# Substitutions in a minibinder against dUTP diphosphatase

The starting design was a 68-residue minibinder that rested its first two helices and their connecting loop against a dUTP diphosphatase from Pseudomonadota.

Target sequence: MELKAKKFTPDAILPEYKTTGSAGADLCANETVVVKPGQATLIKLGIGFDIPKNHMMLLALRSSTPRKKGLFIPNGMGIIDSDYKGEFMLLVAPLGNEEVVVEKGERIAQTILVPCKHIVNADVEITKIVEVAELEESERGEGGFGSTGK

Starting design: SEDEEELERVLAALLRIFAEQFPTYLSKGNLEAAEAFFRQFVEVYGLMGGDPEVVMRAAEEAEREVSS

Predicted starting complex, target first:
């Protein structure tokens, strides 16, 4: 099965699985940022996915990142629902009291496609296609905010 | 079945991530990072049908190794 990915900039780095059958794929920072102590910082990863229904994607640090860079994810891990079509972003904070620089192109995260247990045995079924003027925002019912009927 | 094999691979990968990262948060003495990672990991692992006691045992093992 193929997992469809979108680059959000032309130079974004497509994820790769290190070994066949690996559950996780590495993601790279798509910008250079300074991660300051005392606050959480979002880092754009330049990639988004067409996440299958009844699945979600987890976003974790690479195994070595906490030790080598001294970073953590303040909410533990990123959880990305199948209705999210935006750019993956990594939320990080320093483990210590020093600033941490993350360079564009640096492999800092991994993502894992995960089946959702509470949707066990849900078959993929053909859904009715309905024309809409705007796509529905996930948790913001006002995703069309600022849109006008031009 | 393929769904059961995929789930088992994902659960094993999650436990590997936990075993590799949780001890670092402990050894660096950052309890906020350790608690956030542990809490979120247990929740995700359970949502996938994993036994949360497996994660609890892994956390206890990491605590013993960091304390030694």
């Amino acid at each position: 099965m193929e997992l469809k990915a979108k680059k959000f900039t032309p130079d974004a780095i497509l994820p790769e699985y290190k070994t066949t059958g690996s559950a996780g794929a590495d993601l790279c920072a798509n910008e250079t940022v300074v991660v300051k102590p005392g606050q959480a910082t979002l880092i754009k990863l330049g990639i988004g996915f067409d996440i299958p229904k009844n699945h979600m994607m987890l976003l974790a640090l690479r195994s070595s990142t906490p030790r080598k860079k001294g970073l953590f994810i303040p909410n533990g891990m990123g959880i990305i629902d199948s209705d999210y079509k935006g750019e993956f972003m990594l939320l990080v904070a320093p483990l210590g009291n020093e600033e941490v620089v993350v360079e564009k192109g640096e492999r800092i995260a991994q993502t894992i496609l995960v089946p959702c247990k509470h949707i066990v045995n849900a078959d993929v079924e053909i859904t009715k296609i309905v024309e809409v003027a705007e796509l529905e925002e996930s948790e913001r019912g006002e995703g069309g905010f600022g849109s006008t009927g031009k | 079945s393929e769904d059961e094999e995929e789930l088992e691979r994902v659960l094993a990968a999650l436990l590997r991530i936990f075993a590799e990262q949780f001890p670092t948060y402990l050894s660096k003495g950052n309890l906020e990072a350790a608690e956030a990672f542990f809490r979120q990991f247990v929740e995700v692992y359970g949502l996938m049908g994993g036994d949360p006691e497996v994660v609890m045992r892994a956390a206890e093992e990491a605590e013993r190794e960091v304390s030694s």

On binder helix 1, Glu20 hydrogen-bonded to target Ser63, and Gln21 to the backbone of Leu61 and Arg62. The binder's Tyr25 lay against target Pro66, Phe72 and Leu95, with loop residue Asn30 bonded to the Leu95 backbone. Helix 2 ran from target Phe72 past Met77 to Val114. All structures and binding effects here are computed rather than measured, and may be mistaken.

## I17R

With I17R in helix 1, the design ranked far lower than the start. Ile17 had rested against target Gln110, whereas the arginine variant could not be placed reliably. A long, charged side chain probably suits this spot poorly.

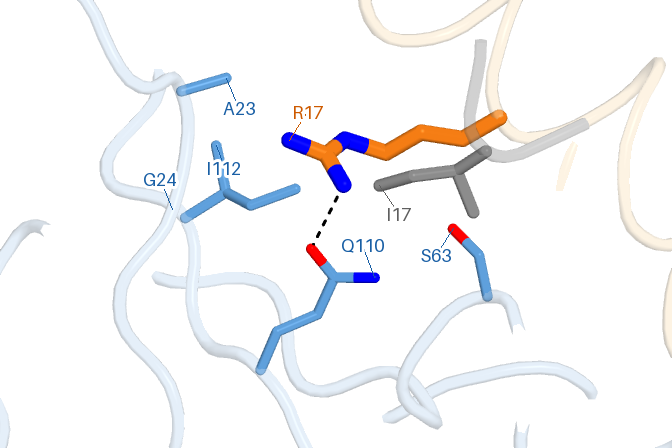
I17R near target Ser63, Gln110 and Ile112, with the old side chain gray, the new one orange and target residues blue. Dashes in these pictures mark polar contacts in a single prediction; the description keeps to bonds found in a majority of the models.

## Q21H

Q21H, also in helix 1, was predicted to be harmful. Histidine kept the hydrogen bond to the backbone of target Arg62 but lost the one to Leu61, and binder Glu20 lost its bond to Ser63. A rigid ring may be unable to match the geometry of glutamine's amide.

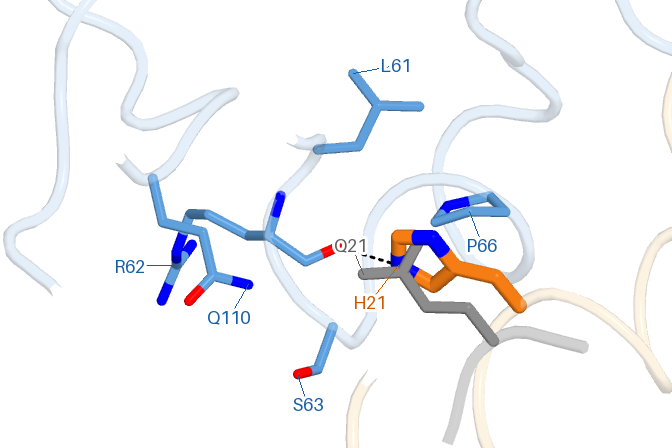
Q21H with target Leu61, Arg62, Ser63 and Pro66.

## E20A and F38E

The design combining E20A and F38E ranked lower. Alanine gave up the hydrogen bond to target Ser63 and only grazed that residue. Position 38 in helix 2 had no lasting target contact either way, but a charge there might disturb the binder's fold, so either substitution could be responsible.

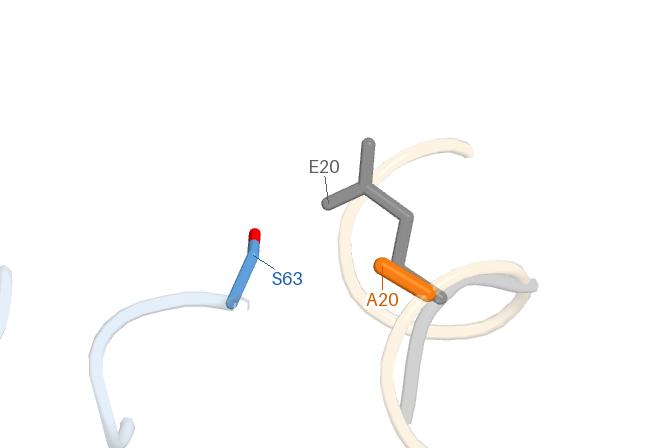
E20A beside target Ser63.

## A36Q

A36Q in helix 2 was expected to give a much weaker binder. Both side chains only brushed the target around Pro74, Asn75 and Gly76. Binder Gln40 gained a hydrogen bond to the Met77 backbone, while Glu32 lost contact with Phe72, suggesting that the larger residue shifted the helix.

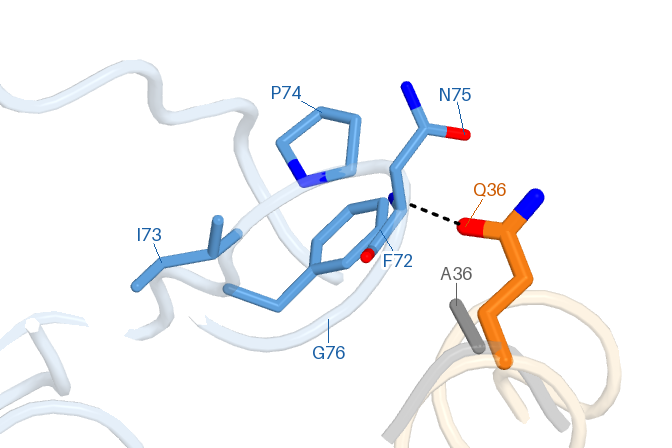
A36Q alongside target residues Phe72 to Gly76.

## L7R and K28R

For L7R with K28R, both in helix 1, the predicted effect was positive. Lys28 had only skimmed target Pro66, Arg67 and Leu95, but arginine, with its broad guanidinium group, hydrogen-bonded to the Arg67 backbone. Position 7 stayed clear of the target. The new bond is a plausible cause, though the substitutions were not tested separately. Both were carried forward in what became the current lead.

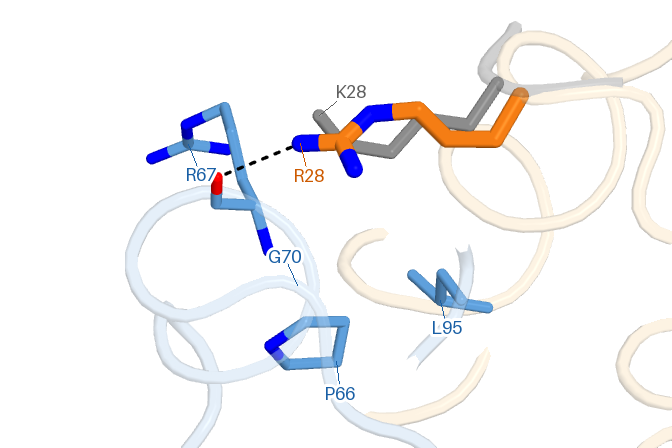
K28R near target Pro66, Arg67 and Leu95.

## Y25I and A33W

Y25I together with A33W ranked far below the current lead. Tyr25 in helix 1 had covered target Pro66, Phe72 and Leu95, and Ala33 in helix 2 had also touched Phe72. The variant's placement was uncertain. Losing the tyrosine ring, crowding Phe72 with tryptophan, or both could explain this.

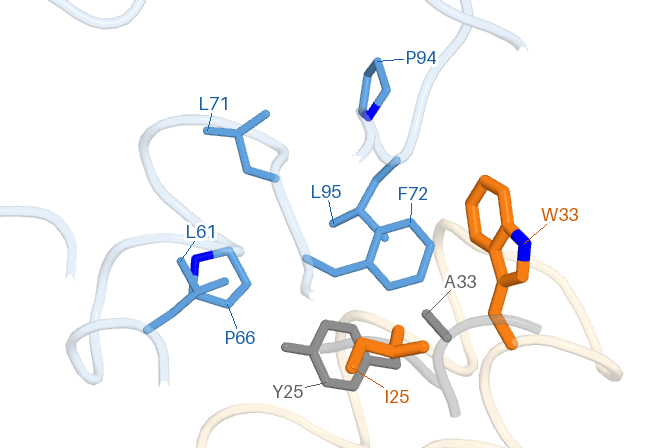
Y25I and A33W around target Pro66, Phe72 and Leu95.

## I17V and F37L

Pairing I17V with F37L was predicted to be very harmful. The shorter valine made only faint contact with target Gln110, while Leu37 in helix 2 settled against Gly76. Despite gains elsewhere, binder Asn30 lost its bond to Leu95 and Glu32 left Phe72. The binder seems to have shifted, though neither substitution can be singled out.

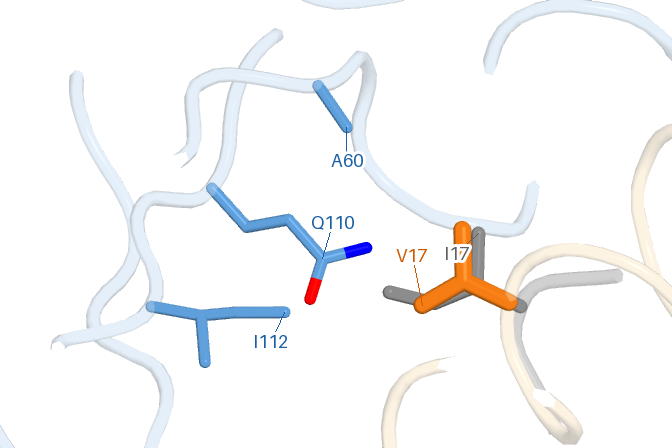
I17V with target Ala60, Gln110 and Ile112.

## E2P

E2P, at the start of helix 1, was predicted to be harmless. Proline removed a negative charge near target Asp123 and hardly touched that residue. Any repulsion there apparently mattered little, and the current lead was retained.

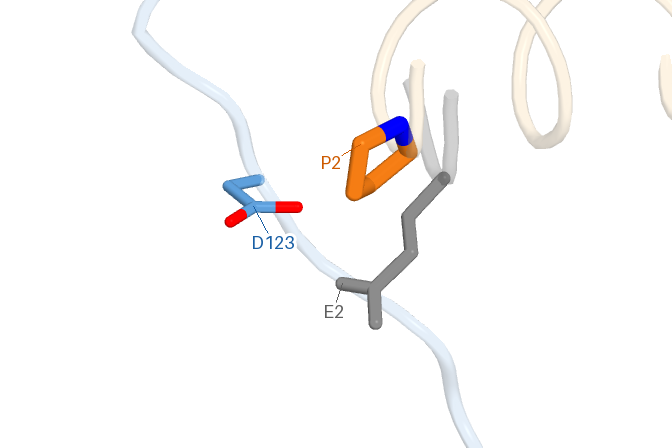
E2P beside target Asp123.

## L14I and Q40E

The design with L14I and Q40E ranked about level with the current lead. In helix 1, isoleucine met target Leu58 more closely than leucine had. In helix 2, glutamate kept glutamine's contacts with Gly76 and Met77 but lost Ile79. These changes may have been minor or may have cancelled out, and neither was kept.

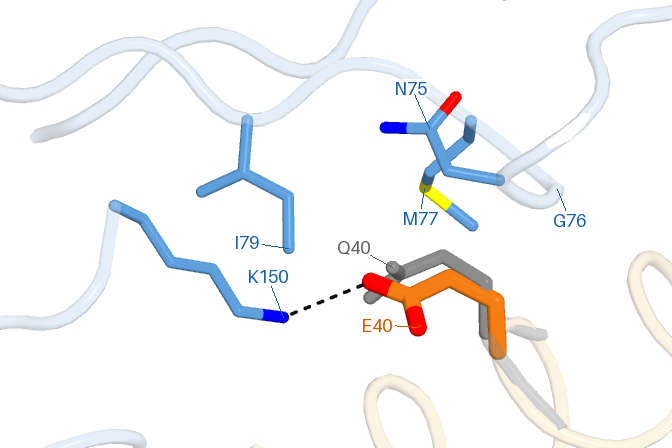
Q40E near target Gly76, Met77 and Ile79.

## E32D and V44Q

E32D and V44Q, both in helix 2, had a strongly negative predicted effect. Glu32 had lain against target Phe72 and Val44 against Leu58, but the variant found no dependable binding position. Aspartate shortens the reach toward Phe72, and glutamine brings a polar amide to a hydrophobic patch, so either could have hurt.

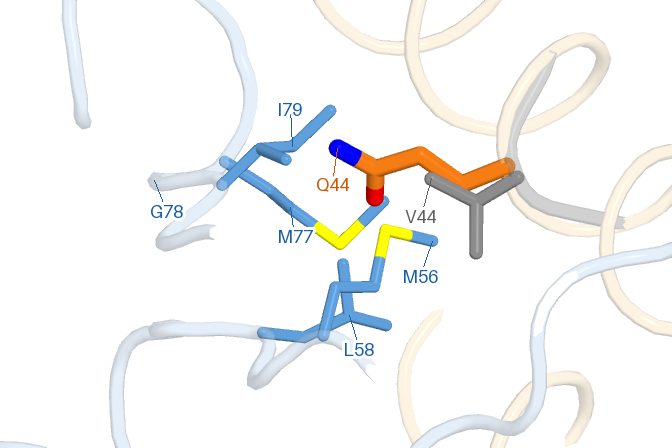
V44Q near target Leu58, Met77 and Ile79, with the variant laid onto the earlier design's pose.

## N30Q

The loop substitution N30Q ranked far lower. Asn30 had both touched target Leu95 and hydrogen-bonded to its backbone, and with glutamine the modelled complex was unreliable. Since the amide was preserved, its exact reach, or asparagine's ease in adopting turn conformations, probably mattered.

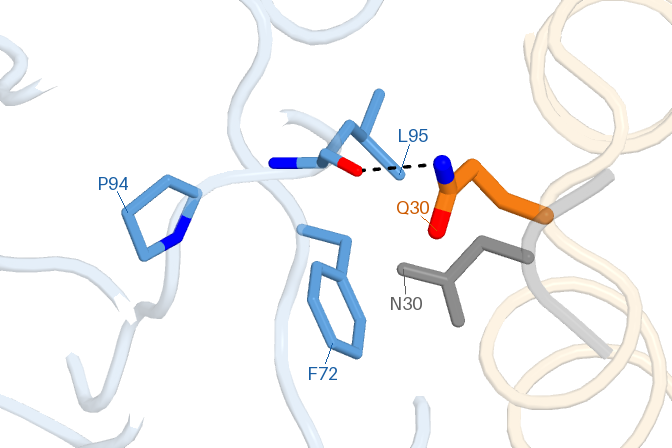
N30Q with target Phe72, Pro94 and Leu95.

## D3Y and N30L

With D3Y and N30L, the design was expected to be a far weaker binder. Asp3 in helix 1 had touched target Asn121 and Asp123, and Asn30 had bonded to Leu95, but no trustworthy arrangement emerged for the variant. Leucine's side chain cannot form that hydrogen bond, making it the likelier cause, although tyrosine may have contributed.

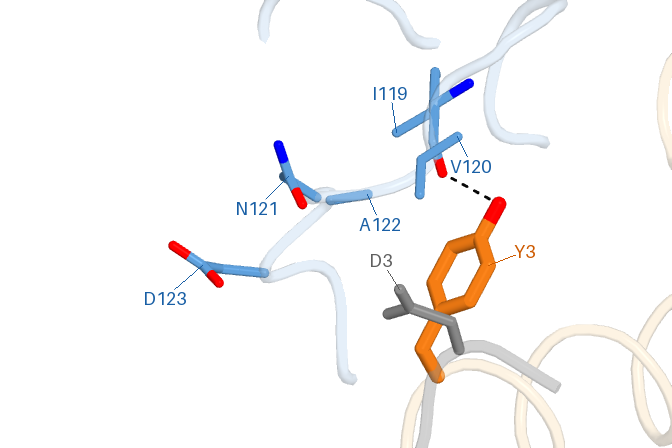
D3Y near target Asn121 and Asp123.

## Q21M

The predicted effect of Q21M was strongly negative. Methionine lay against target Leu61, Ser63 and Pro66 but made none of glutamine's backbone hydrogen bonds, and binder Ile17 lost contact with Gln110. New bonds from binder Arg28 and Gln40 did not compensate. Together with the milder setback for histidine, this suggests that position 21 needs to satisfy the target's backbone groups.

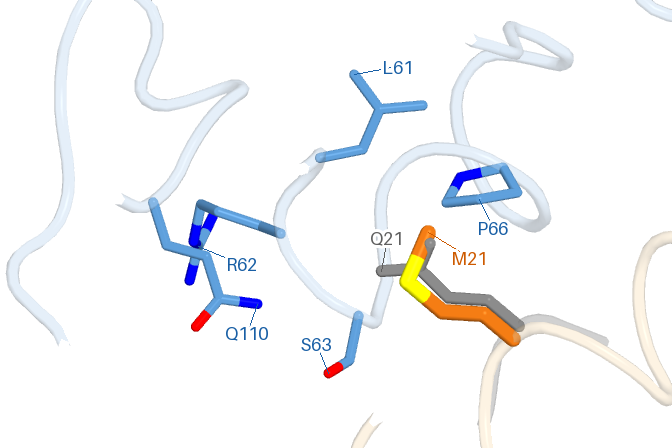
Q21M with target Leu61, Arg62, Ser63 and Pro66.

## D3E

D3E left the ranking essentially unchanged and was not adopted. Aspartate had sat against target Asn121 and the like-charged Asp123, whereas glutamate only brushed Val120. As with E2P, this end of helix 1 appeared to contribute little.

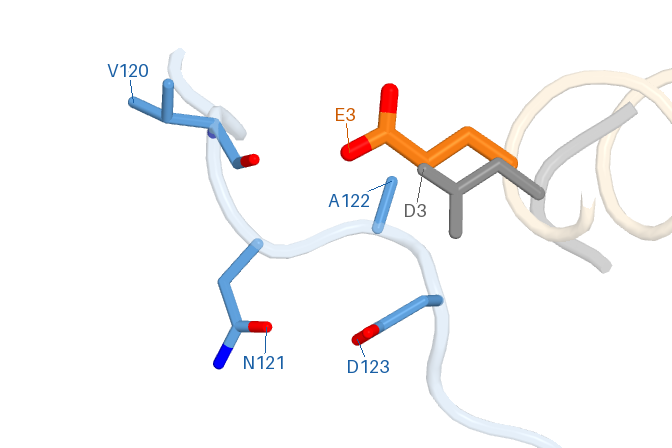
D3E near target Val120, Asn121 and Asp123.

## E20A and N30H

Combining E20A with N30H was predicted to be harmful. Ala20 still touched target Ser63, and His30 lay against Phe72 and Leu95, but both original hydrogen bonds were gone. Binder Glu32 also lost Phe72. The cost cannot be divided between the substitutions, though histidine was evidently less disruptive than glutamine at position 30.

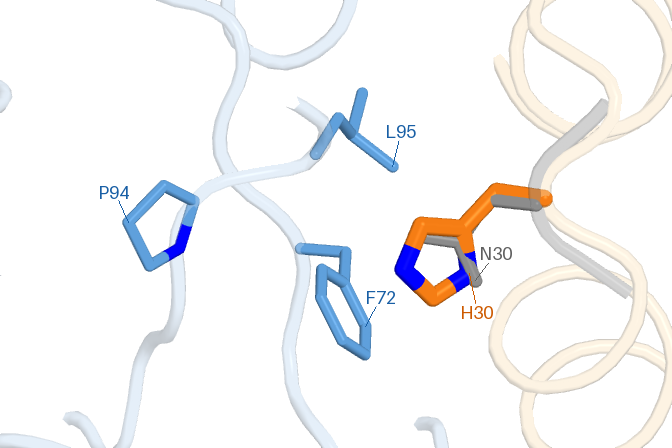
N30H beside target Phe72, Pro94 and Leu95.

## N30W

N30W ranked far beneath the current lead. The variant had no well-defined position on the target, so its contacts could not be read. The bulky indole probably could not reproduce asparagine's fit in the loop or its bond to the target's Leu95 backbone.

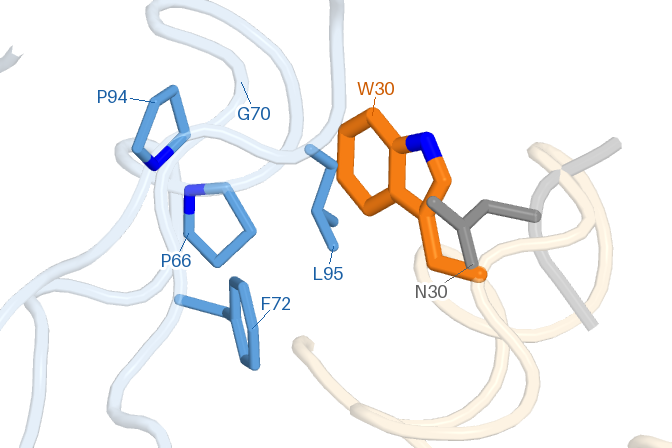
N30W near target Pro66, Phe72, Pro94 and Leu95.

## F41M

F41M in helix 2 was expected to make a stronger binder, and it was carried into the current lead. Phenylalanine and methionine both rested against target Met77, so the contacts do not explain the gain. A flexible hydrophobic side chain may simply fit there more easily than a rigid ring.

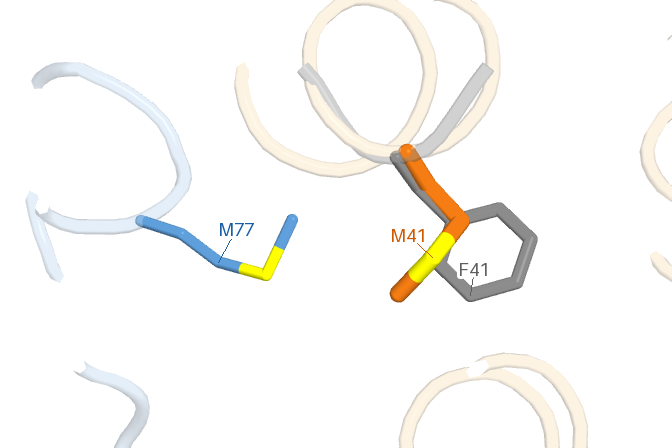
F41M beside target Met77.

## I17L

I17L had a roughly neutral predicted effect and was not kept. Leucine traded isoleucine's firmer contact with target Gln110 for light touches on Ala60, Leu61, Ser63 and Gln110. Given the result with arginine, a medium-sized hydrophobic residue seems to matter more here than its exact branching.

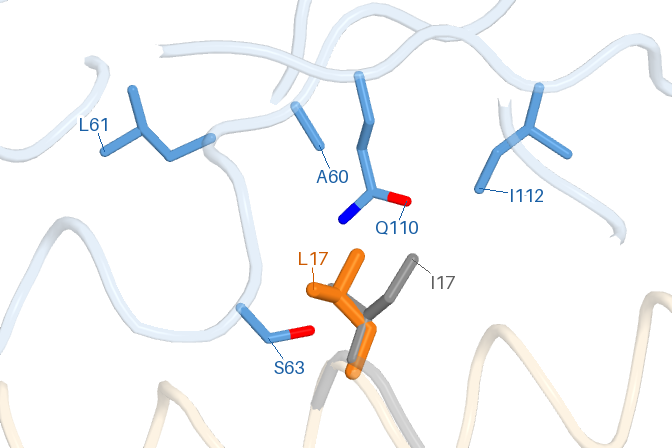
I17L among target Ala60, Leu61, Ser63 and Gln110.

## The final design

The best design overall carried L7R, K28R and F41M. It ranked far higher than the start, and its interface was predicted with confidence.

Final design: SEDEEERERVLAALLRIFAEQFPTYLSRGNLEAAEAFFRQMVEVYGLMGGDPEVVMRAAEEAEREVSS

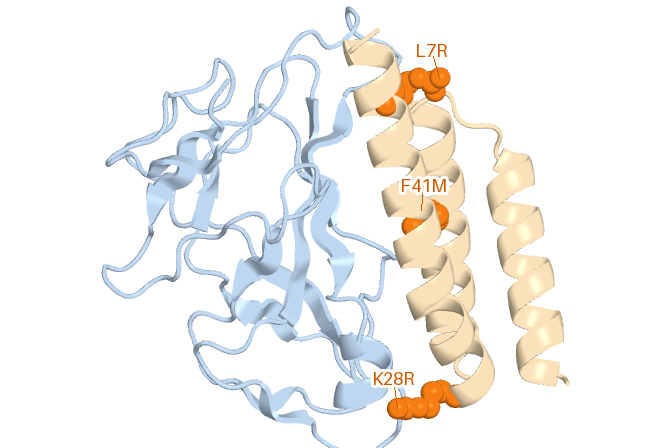
The final complex, with the target pale blue, the binder pale orange and side chains that differ from the start as orange spheres.

## What the predictions favor for this target

The predictions favored polar side chains placed precisely against the target's backbone. The clearest cases were binder Gln21, facing Leu61 and Arg62, and Asn30, facing Leu95, where every design with a replacement ranked lower. Arg28 bonding to the Arg67 backbone and Glu20 bonding to Ser63 also looked useful, although both were changed only alongside other substitutions.

Around these bonds, the models favored isoleucine or leucine at binder position 17, methionine at 41 against target Met77, and a small alanine at 36. Paired substitutions gave more tentative support for keeping Tyr25, Glu32 and Ala33 around target Phe72, Phe37 near Gly76, and Val44 against Leu58. Binder Val10 and Met48 provided hydrophobic contact with target Val114 but were never varied.

The changes to avoid, by these predictions, were arginine at position 17, added bulk at 36, and replacement of the amides at 21 and 30, even with a residue as similar as glutamine is to asparagine. Relieving like-charge contacts at the tip of helix 1 brought no predicted benefit.